# Shaping a Four-Helix Minibinder for a Calcium-Binding Protein

The target is a sarcoplasmic calcium-binding protein from the coral Paramuricea clavata, and the sequence used may be one domain of it. Proteins of this family bind calcium ions. The binder is a minibinder of 67 residues built from four helices.

Target sequence: MNPSDSQIAFRLRKLRTIFTRFDMDKDGYMSKEDFELMAKKLNELSNATGEQAESRRKAFMHCADIFGFTPGVKTLREEAVKNMNEVMLKLSLEEQRAMSDNILNPIFDAMDLDQNGNISLDEYKTYTQVLALDLSDEDKVKSFNLIDANQDGQISREEFLKAAFEYLCKFEENEFSKVFYGPLVP

Starting binder sequence: SSERLREIARRLEEAARRLGGDESLARAIVERLKNFSEPALRILGSYLIFDDPEELKRFFKEVERAR

Modelled complex:
């Protein structure tokens, strides 16, 4: 099924939002170094060292690799958006879910600071700080509660992956569209 | 075809041998990828985790169904 022009524009807006959050120095370019900075910030905020710190660096480096960023090369943010949109449009929804899961599983592990298999509100807030999501404290809690579908006060892996999939891969606006990576950019 | 596509093809053929020797699936996947741009192939090449053949099979099951 071919998406309409408006559906494609919405997908592009969501991708622009993601890459805006990932552009750590806000220079309009994407680089593998942005992901190293994200990992460094997460490790600093969580006081991680040793193997834990390296594991998180690898998770963000994996994410950078998936998005096609190479060491020492800067890519225009809009070019990165176009390239990922091409990949997603040429994959089935099921293939997109598999890709989304592959990207976000290591990120979930990185967010799960005490490795208990769930993401606490505090761990979630730390992650929102790393990405500089433009969310108030109230909106961070609202976002957490939307992802925590069974309302048990923790985000399971399945809940996180589902929310990511609904944000990234669906063409229709849904409850995650304006919260998972913060307010949508233009 | 691009150098990236040839690298992907080689990795897929190697993975197909580990999956019981179905090289025709690997060739079908490569045919599907021919129209991807080089930047898109870089994304897919980085994503395709050839260390887990069962994930690769699940990812390309649409191609298998179309045969």
């Amino acid at each position: 099924m071919n998406p309409s022009d408006s559906q494609i524009a919405f997908r592009l807006r969501k991708l622009r939002t993601i890459f805006t959050r990932f552009d750590m120095d806000k220079d309009g370019y994407m680089s593998k170094e942005d992901f190293e900075l994200m990992a460094k910030k997460l490790n600093e905020l969580s006081n991680a060292t040793g193997e834990q710190a390296e594991s998180r660096r690898k998770a963000f480096m994996h994410c950078a690799d998936i998005f096609g960023f190479t060491p020492g090369v800067k890519t225009l943010r809009e070019e990165a958006v176009k390239n990922m949109n091409e990949v997603m449009l040429k994959l089935s929804l099921e293939e997109q879910r598999a890709m989304s899961d592959n990207i976000l599983n290591p990120i979930f592990d990185a967010m799960d600071l005490d490795q208990n298999g769930n993401i606490s509100l505090d761990e979630y807030k730390t992650y929102t700080q790393v990405l500089a999501l433009d969310l108030s404290d109230e909106d961070k809690v609202k976002s957490f509660n939307l992802i925590d579908a069974n309302q048990d006060g923790q985000i399971s892996r399945e809940e996180f992956l589902k929310a990511a999939f609904e944000y990234l891969c669906k063409f229709e606006e849904n409850e995650f569209s304006k919260v998972f990576y913060g307010p949508l950019v233009p | 075809s691009s150098e990236r596509l040839r690298e992907i093809a080689r990795r897929l053929e190697e993975a197909a041998r580990r999956l019981g020797g179905d090289e025709s699936l690997a060739r079908a996947i490569v045919e599907r990828l021919k129209n991807f741009s080089e930047p898109a192939l870089r994304i897919l090449g980085s994503y395709l985790i050839f260390d887990d053949p069962e994930e690769l099979k699940r990812f390309f099951k649409e191609v298998e169904r179309a045969r």

Everything said here about structure or binding comes from a structure prediction model; no assay has tested any of it, and whether any of these designs really binds is unknown.

The site on the target is formed mostly by helices, with G68, T70, V73 and L91 in loops. It mixes two kinds of surface. Target residues I66, F67, M84, V87, L91, A98 and M99 offer nonpolar contact, while D65, E86, E94, E95 and D101 carry negative charge. K90 and R97 add positive charge among them.

The starting binder meets this surface with helices 2, 3 and 4 and the loop after helix 2. Binder R32 forms a salt bridge with target E95 and hydrogen-bonds to the backbone of K90. Binder F36 rests against K90, and S37 hydrogen-bonds to E86. On helix 3, I43 sits among F67, N83, M84 and V87, and Y47 lies against I66, M99 and N102. On helix 4, F59 touches L91 and E95, K61 pairs with E94, and E62 sits near E95.

In each round below, a mutation is made in the template, meaning the best design so far, and compared with it.

## Round 1: E62->A

E62->A, on helix 4, renders the binder more potent at binding the target, according to the prediction. In the starting design, binder E62 sits close to target E95, and both are negatively charged. The alanine that replaces it rests against E94 and E95 without a charge of its own. The likely reason is relief of repulsion between like charges. The model also shows Y47 gaining a hydrogen bond to N102, while K61 loses its salt bridge with E94. E62->A is carried into the template.

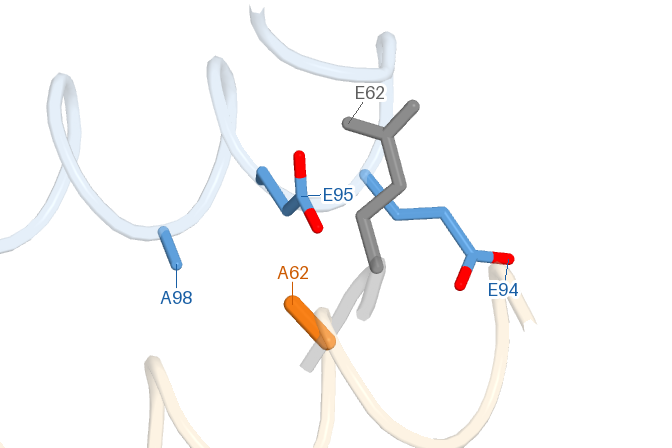
The E62->A mutation beside target residues E94, E95 and A98, with the old side chain in gray, the new one in orange, the target's residues in blue, and the old binder laid onto the new pose. Throughout, dashed lines are the polar contacts of just the one model drawn; some don't hold up in repeat predictions, and the text doesn't count them.

## Round 2: D51->V

All told, the D51->V variant is predicted to bind the target more strongly. Position 51 lies in the loop between helices 3 and 4. The original aspartate has no steady contact with the target, whereas the valine rests against target N102. A plausible reading is that a nonpolar side chain makes use of a spot where the charged one found no partner. Nearby, binder R58 gains a salt bridge with D101, though I43 loses its contact with F67. The template now holds E62->A and D51->V.

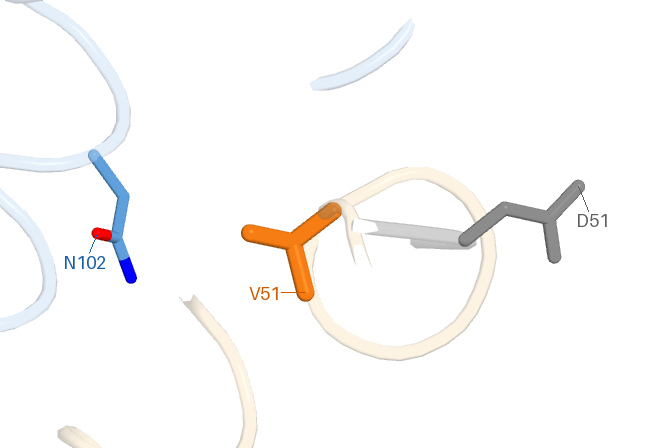
The D51->V mutation beside target residue N102, with the old binder laid onto the new pose.

## Round 3: R32->Q

R32->Q, within the binding region on helix 2, is predicted to disfavor binding to the target. The arginine hydrogen-bonds to the backbone of target K90 and forms a salt bridge with E95. Glutamine keeps the first contact and hydrogen-bonds to E95, so both partners are still reached. What it lacks is positive charge, and losing that attraction to the negative E95 probably accounts for the drop. The template keeps R32.

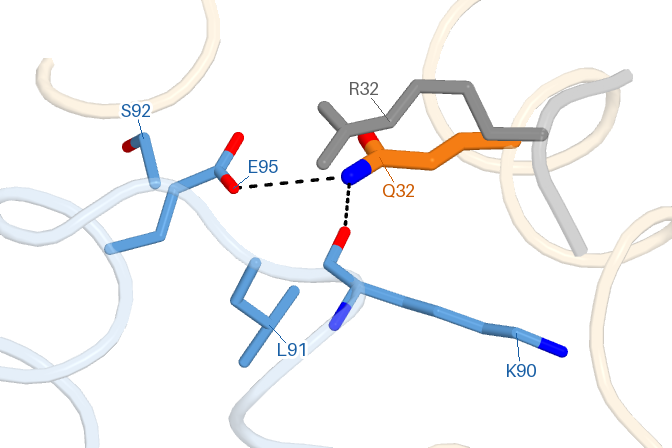
The R32->Q mutation beside target residues K90, L91, S92 and E95.

## Round 4: F50->Y

The predicted affinity class for F50->Y is unaltered. Residue 50 sits at the end of helix 3, where the phenylalanine lies against target D65 and T70. The tyrosine stays against D65 and trades T70 for I66. Both side chains are aromatic and similar in size, which may be why the exchange makes so little difference. The neighboring V51 picks up a contact with I66, while E55 loses one with N102. With no gain predicted, the template keeps F50.

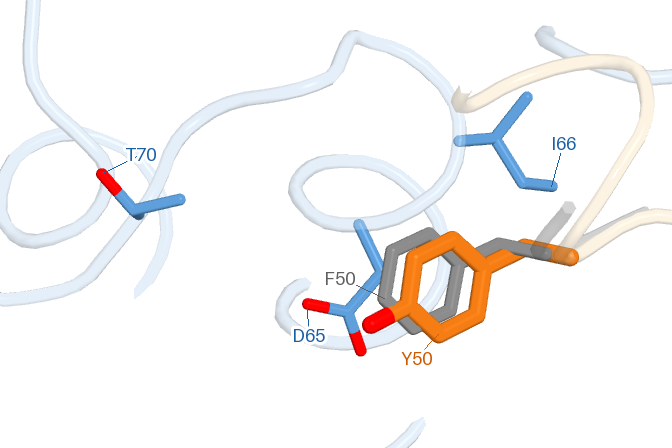
The F50->Y mutation beside target residues D65, I66 and T70.

## Round 5: A66->P

Following A66->P, near the end of helix 4, predicted binding to the target is greatly reduced. The alanine makes only slight contact with target S92 and E95, and the proline makes no steady contact at all. Other parts of the interface change too: F36 leaves V87, Y47 loses its hydrogen bond to N102, and V51 no longer rests against N102. Proline is generally a poor fit within a helix, which may contribute. Since this is the binder's next-to-last residue, however, the contacts do not fully explain so large a fall. A66 stays in the template.

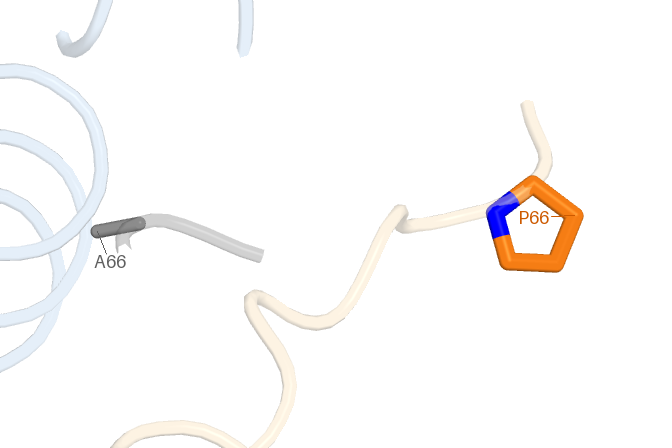
The A66->P mutation, with the old binder laid onto the new pose and no target residue close enough to be drawn.

## Round 6: L44->F

L44->F, on helix 3, renders the binder neither more nor less potent at binding the target in the model's estimate. The leucine only grazes target V87. The larger phenylalanine reaches V87, L91 and M99, all nonpolar, so on contacts alone a gain might be expected. One loss appears elsewhere, as R58 moves off D101, but nothing in the contacts clearly shows why the added ones count for so little. The template keeps L44.

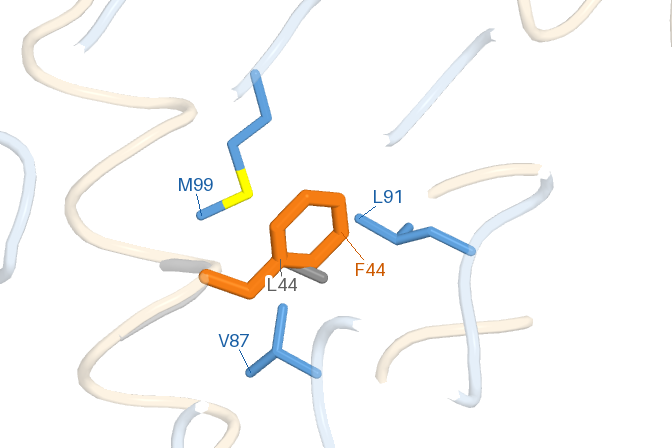
The L44->F mutation beside target residues V87, L91 and M99.

## Round 7: E13->R and P39->G

All told, the variant carrying E13->R and P39->G is predicted to bind the target more strongly. E13 lies on helix 1, away from the target, and neither the glutamate nor the arginine makes a steady contact. P39 begins helix 3 and rests against target N83, a contact that glycine, having no side chain, nearly gives up. Binder L44 now settles against V87. The two mutations were made together, so neither can be credited alone, and the contacts leave the gain largely unexplained. Both join E62->A and D51->V in the template.

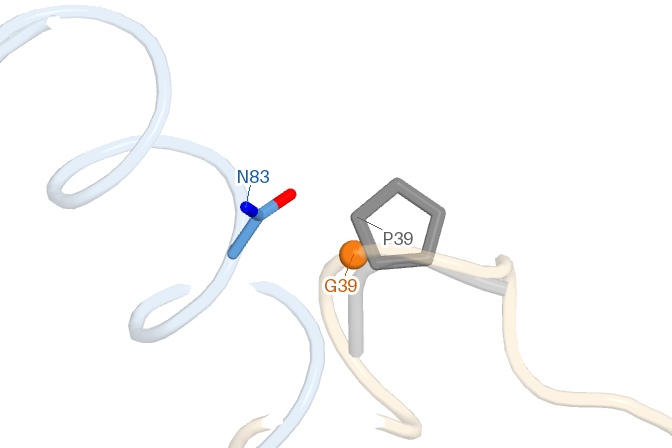
The P39->G mutation beside target residue N83.

## Round 8: F50->Q

F50->Q, within the binding region on helix 3, is predicted to disfavor binding to the target. In the current template, F50 rests against target D65, I66 and T70. Glutamine keeps only the contact with I66 and adds a hydrogen bond to N102, while Y47 loses its own hydrogen bond to that same residue. The earlier tyrosine, which kept an aromatic ring here, left the prediction unchanged. Together the two results suggest that the ring matters more at this position than an added polar contact. F50 remains.

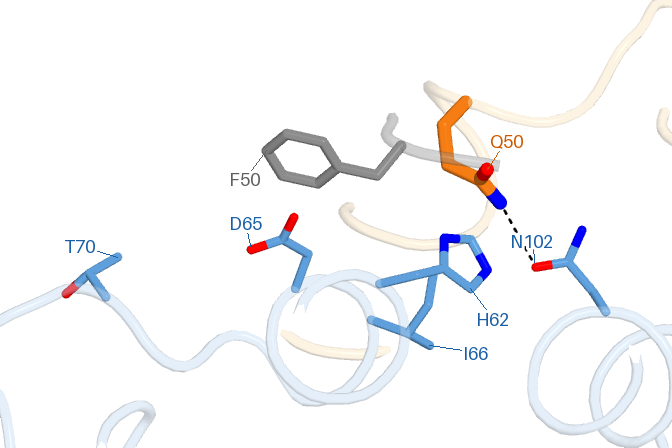
The F50->Q mutation beside target residues H62, D65, I66, T70 and N102.

## Round 9: V63->H

The predicted affinity class for V63->H is compromised. V63 sits on helix 4 and rests against target E95. The histidine replaces that contact with a hydrogen bond to the same glutamate, and elsewhere F36 loses its contact with V87. It seems that one hydrogen bond does not repay the loss of a compact nonpolar side chain here. The template keeps V63.

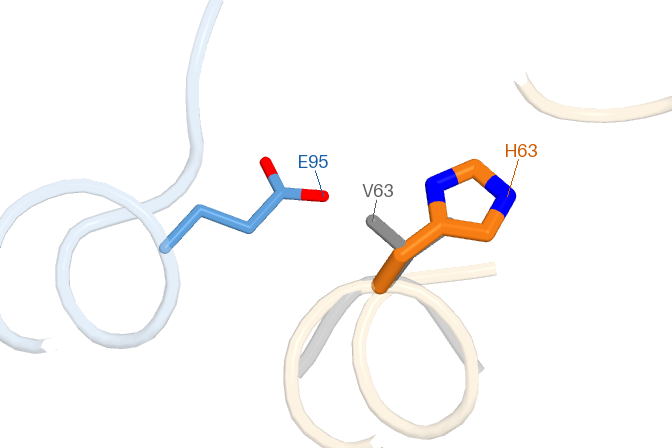
The V63->H mutation beside target residue E95.

## Round 10: N35->T and V51->A

Following N35->T and V51->A, predicted binding to the target is reduced. Binder residue 35, on helix 2, hydrogen-bonds to target K90 through its backbone, and that bond survives the change to threonine. At position 51, the valine rests against N102, while the smaller alanine hardly reaches it. R58 also loses its contact with A98. The lost bulk at position 51 is a possible cause, but the mutations came as a pair and their effects cannot be separated. The template keeps N35 and V51.

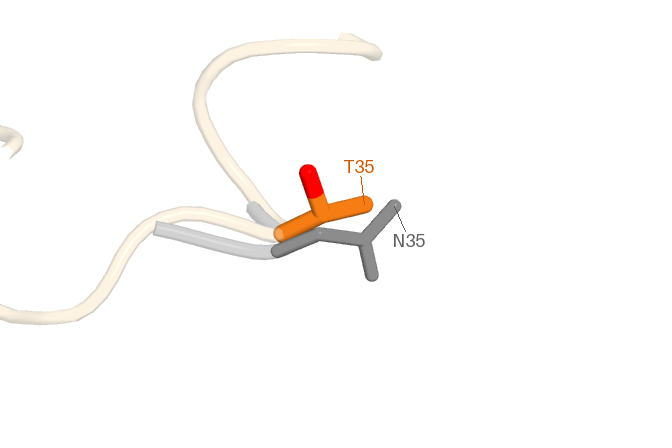
The N35->T mutation, with no target residue close enough to be drawn.

## Round 11: F59->A

F59->A, on helix 4, renders the binder much less potent at binding the target, by the model's prediction. The phenylalanine touches three target residues, L91, E95 and A98, and the alanine has no steady contact with any of them. The disturbance spreads: F36 leaves V87, V51 leaves N102, and Y47 loses its hydrogen bond to N102. The simplest inference is that removing a large aromatic side chain empties a central part of the interface. F59 stays.

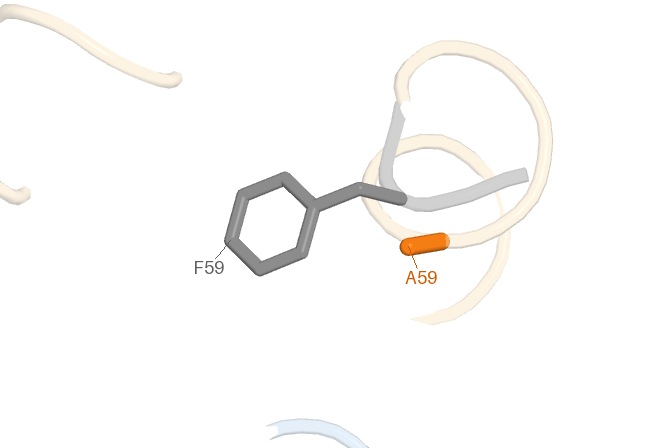
The F59->A mutation, with the old binder laid onto the new pose and no target residue close enough to be drawn.

## Round 12: I43->V and S46->E

All told, the variant with I43->V and S46->E is predicted to bind the target more weakly. Both residues are on helix 3. I43 rests against target N83, M84 and V87, and the slightly smaller valine lets go of N83. S46 lies lightly against D65, I66, G68 and T70, whereas the glutamate contacts G68. Bringing a negative charge into the neighborhood of D65 could be unfavorable, but the pair does not show which mutation is responsible. The template is unchanged.

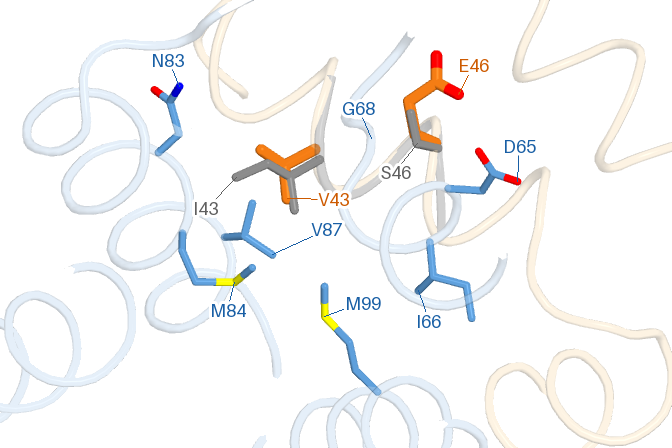
The I43->V and S46->E mutations beside target residues D65, I66, G68, N83, M84, V87 and M99.

## Round 13: L44->A

L44->A, within the binding region on helix 3, is predicted to disfavor binding to the target. In the present template, the leucine rests against target V87 and L91. The alanine stays in contact with V87 but no longer reaches L91. Less nonpolar contact would fit the weaker prediction, although the larger phenylalanine tried earlier brought no gain, so size alone does not set the outcome. The template keeps L44.

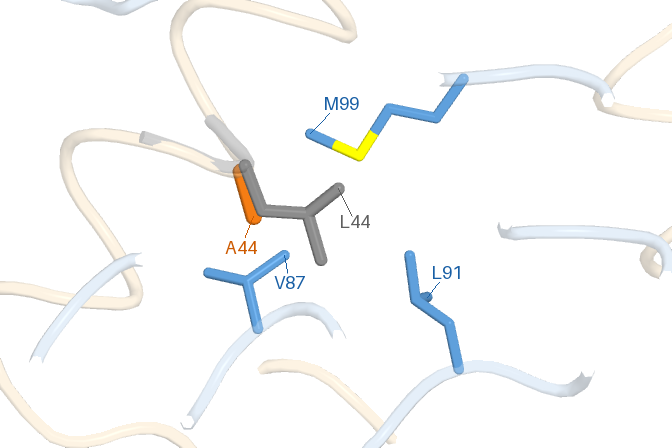
The L44->A mutation beside target residues V87, L91 and M99.

## Round 14: F59->L and A66->I

The predicted affinity class for F59->L with A66->I is severely compromised. Both residues are on helix 4. Leucine at 59 gives up L91 and E95 and only brushes A98, and isoleucine at 66 has no more than a slight contact with E95. As with F59->A, the model loses the contacts of F36 with V87 and V51 with N102. A leucine that cannot replace the aromatic ring is a reasonable suspicion, but A66->I may share the blame. Neither mutation is kept.

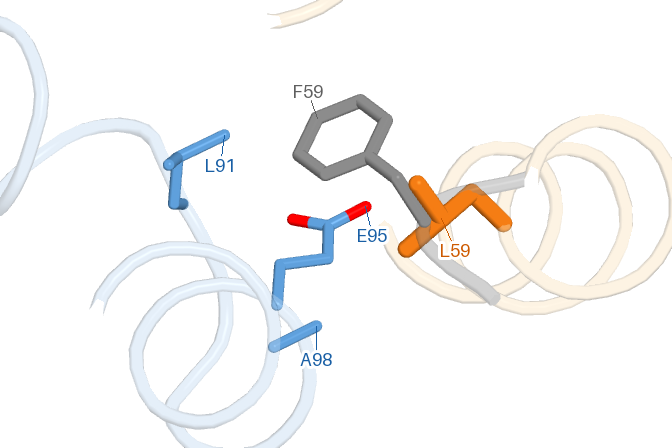
The F59->L mutation beside target residues L91, E95 and A98.

## Round 15: R58->Y

Following R58->Y, on helix 4, predicted binding to the target is unaltered. The arginine has mixed surroundings: it forms a salt bridge with target D101 and touches A98, but it also sits near the like-charged R97. Tyrosine gives up the salt bridge and makes only slight contact with A98. Perhaps losing the attraction to D101 is offset by losing the repulsion from R97. The template keeps R58.

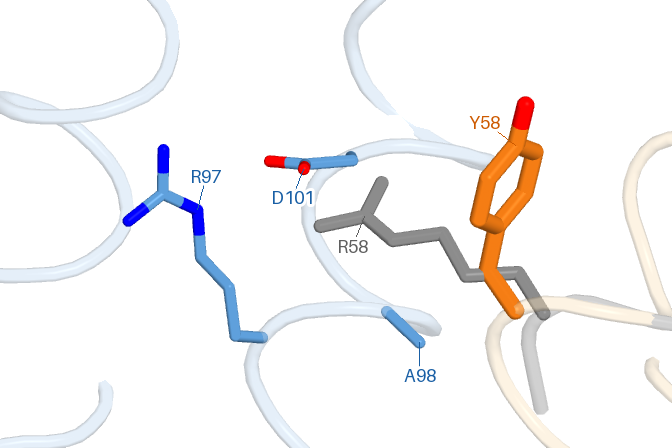
The R58->Y mutation beside target residues R97, A98 and D101.

## Round 16: L44->A and D52->E

The pair L44->A and D52->E renders the binder more potent at binding the target, as predicted. Alanine at 44 has only a light contact with target V87, where the leucine also touched L91. In the loop, D52 just meets H62, and the longer glutamate has no steady contact. L44->A was predicted to weaken this same template when made alone, so the benefit depends on D52->E being present. The contacts do not show how, and D52->E has not been tried by itself. Both mutations enter the template.

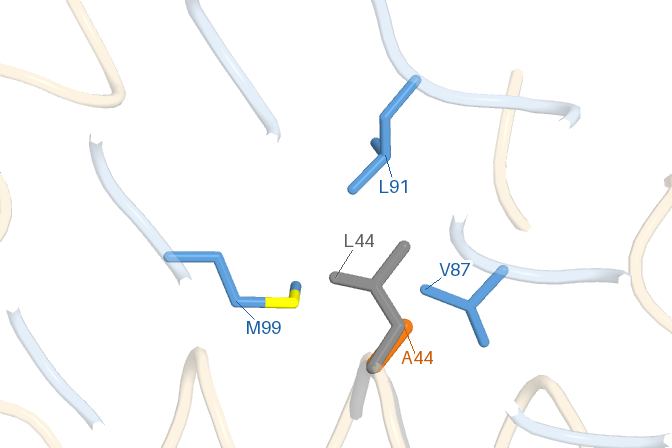
The L44->A mutation beside target residues V87, L91 and M99.

## Round 17: F36->L

All told, the F36->L variant is predicted to bind the target more weakly. F36 lies in the loop after helix 2, against target V87 and K90. Leucine keeps K90 but exchanges V87 for E86, a charged residue that offers a nonpolar side chain less. The backbone hydrogen bond from N35 to K90 is lost as well. The aromatic side chain appears to suit this spot better than the smaller leucine. F36 stays.

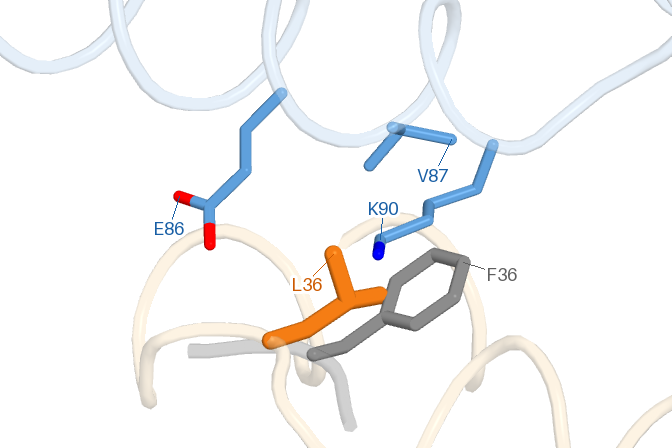
The F36->L mutation beside target residues E86, V87 and K90.

## Round 18: A66->S

A66->S, within the binding region on helix 4, is predicted to have a neutral influence on binding to the target. The alanine makes slight contact with target E95, and the serine hydrogen-bonds to it. Both side chains are small, and the extra polar contact at this end of the helix seems to add little. The template keeps A66.

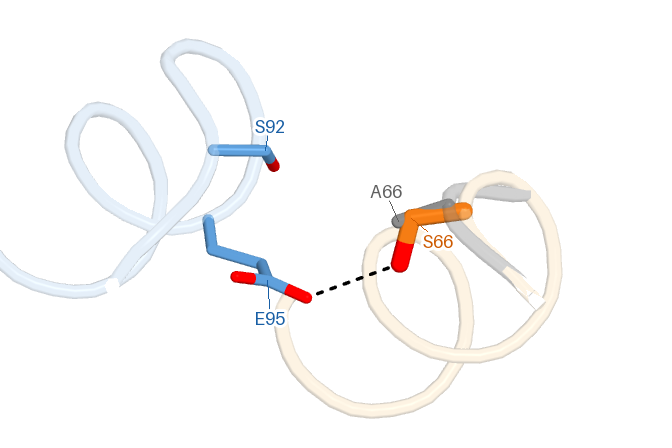
The A66->S mutation beside target residues S92 and E95.

## The best design

The best design is the template left by round 16. It carries E13->R, P39->G, L44->A, D51->V, D52->E and E62->A, and it is predicted to bind far more strongly than the starting binder.

Best binder sequence: SSERLREIARRLREAARRLGGDESLARAIVERLKNFSEGALRIAGSYLIFVEPEELKRFFKAVERAR

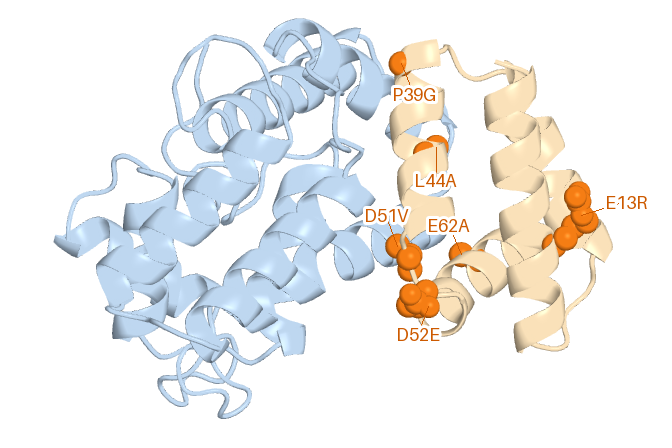
The whole complex, with the target in pale blue, the binder in pale orange, and the side chains that differ from the start as orange spheres.

## What this target wants from a binder

The predictions favor large aromatic side chains at three binder positions. F59, set against L91, E95 and A98, looks the most demanding: alanine is far worse, and leucine is too, though only in company with A66->I. F36 sits against V87 and K90 and is preferred to leucine. At position 50, beside D65, I66 and T70, phenylalanine and tyrosine serve equally well, while glutamine does not.

Around target E94 and E95, the predictions favor positive or uncharged side chains. Arginine at 32 outperforms glutamine, which supports a full positive charge facing E95. Alanine at 62 improves on glutamate, and valine at 63 is preferred to histidine. At position 66, alanine and serine are equivalent, proline is strongly disfavored, and isoleucine is in doubt because it was tested only alongside F59->L.

Valine at 51 beside N102 is favored over aspartate; alanine there looks weaker, but was tried only with N35->T. Position 58 tolerates arginine or tyrosine. Position 44 depends on its context, since alanine is unfavorable alone and favorable with D52->E. The pairs at 13 and 39, and at 43 and 46, support no separate verdicts.

What to avoid, then, is a negative charge close to E95, the loss of an aromatic ring at 36, 50 or 59, and the assumption that one more contact means tighter binding. Several mutations here gain a hydrogen bond or a nonpolar neighbor without any predicted benefit.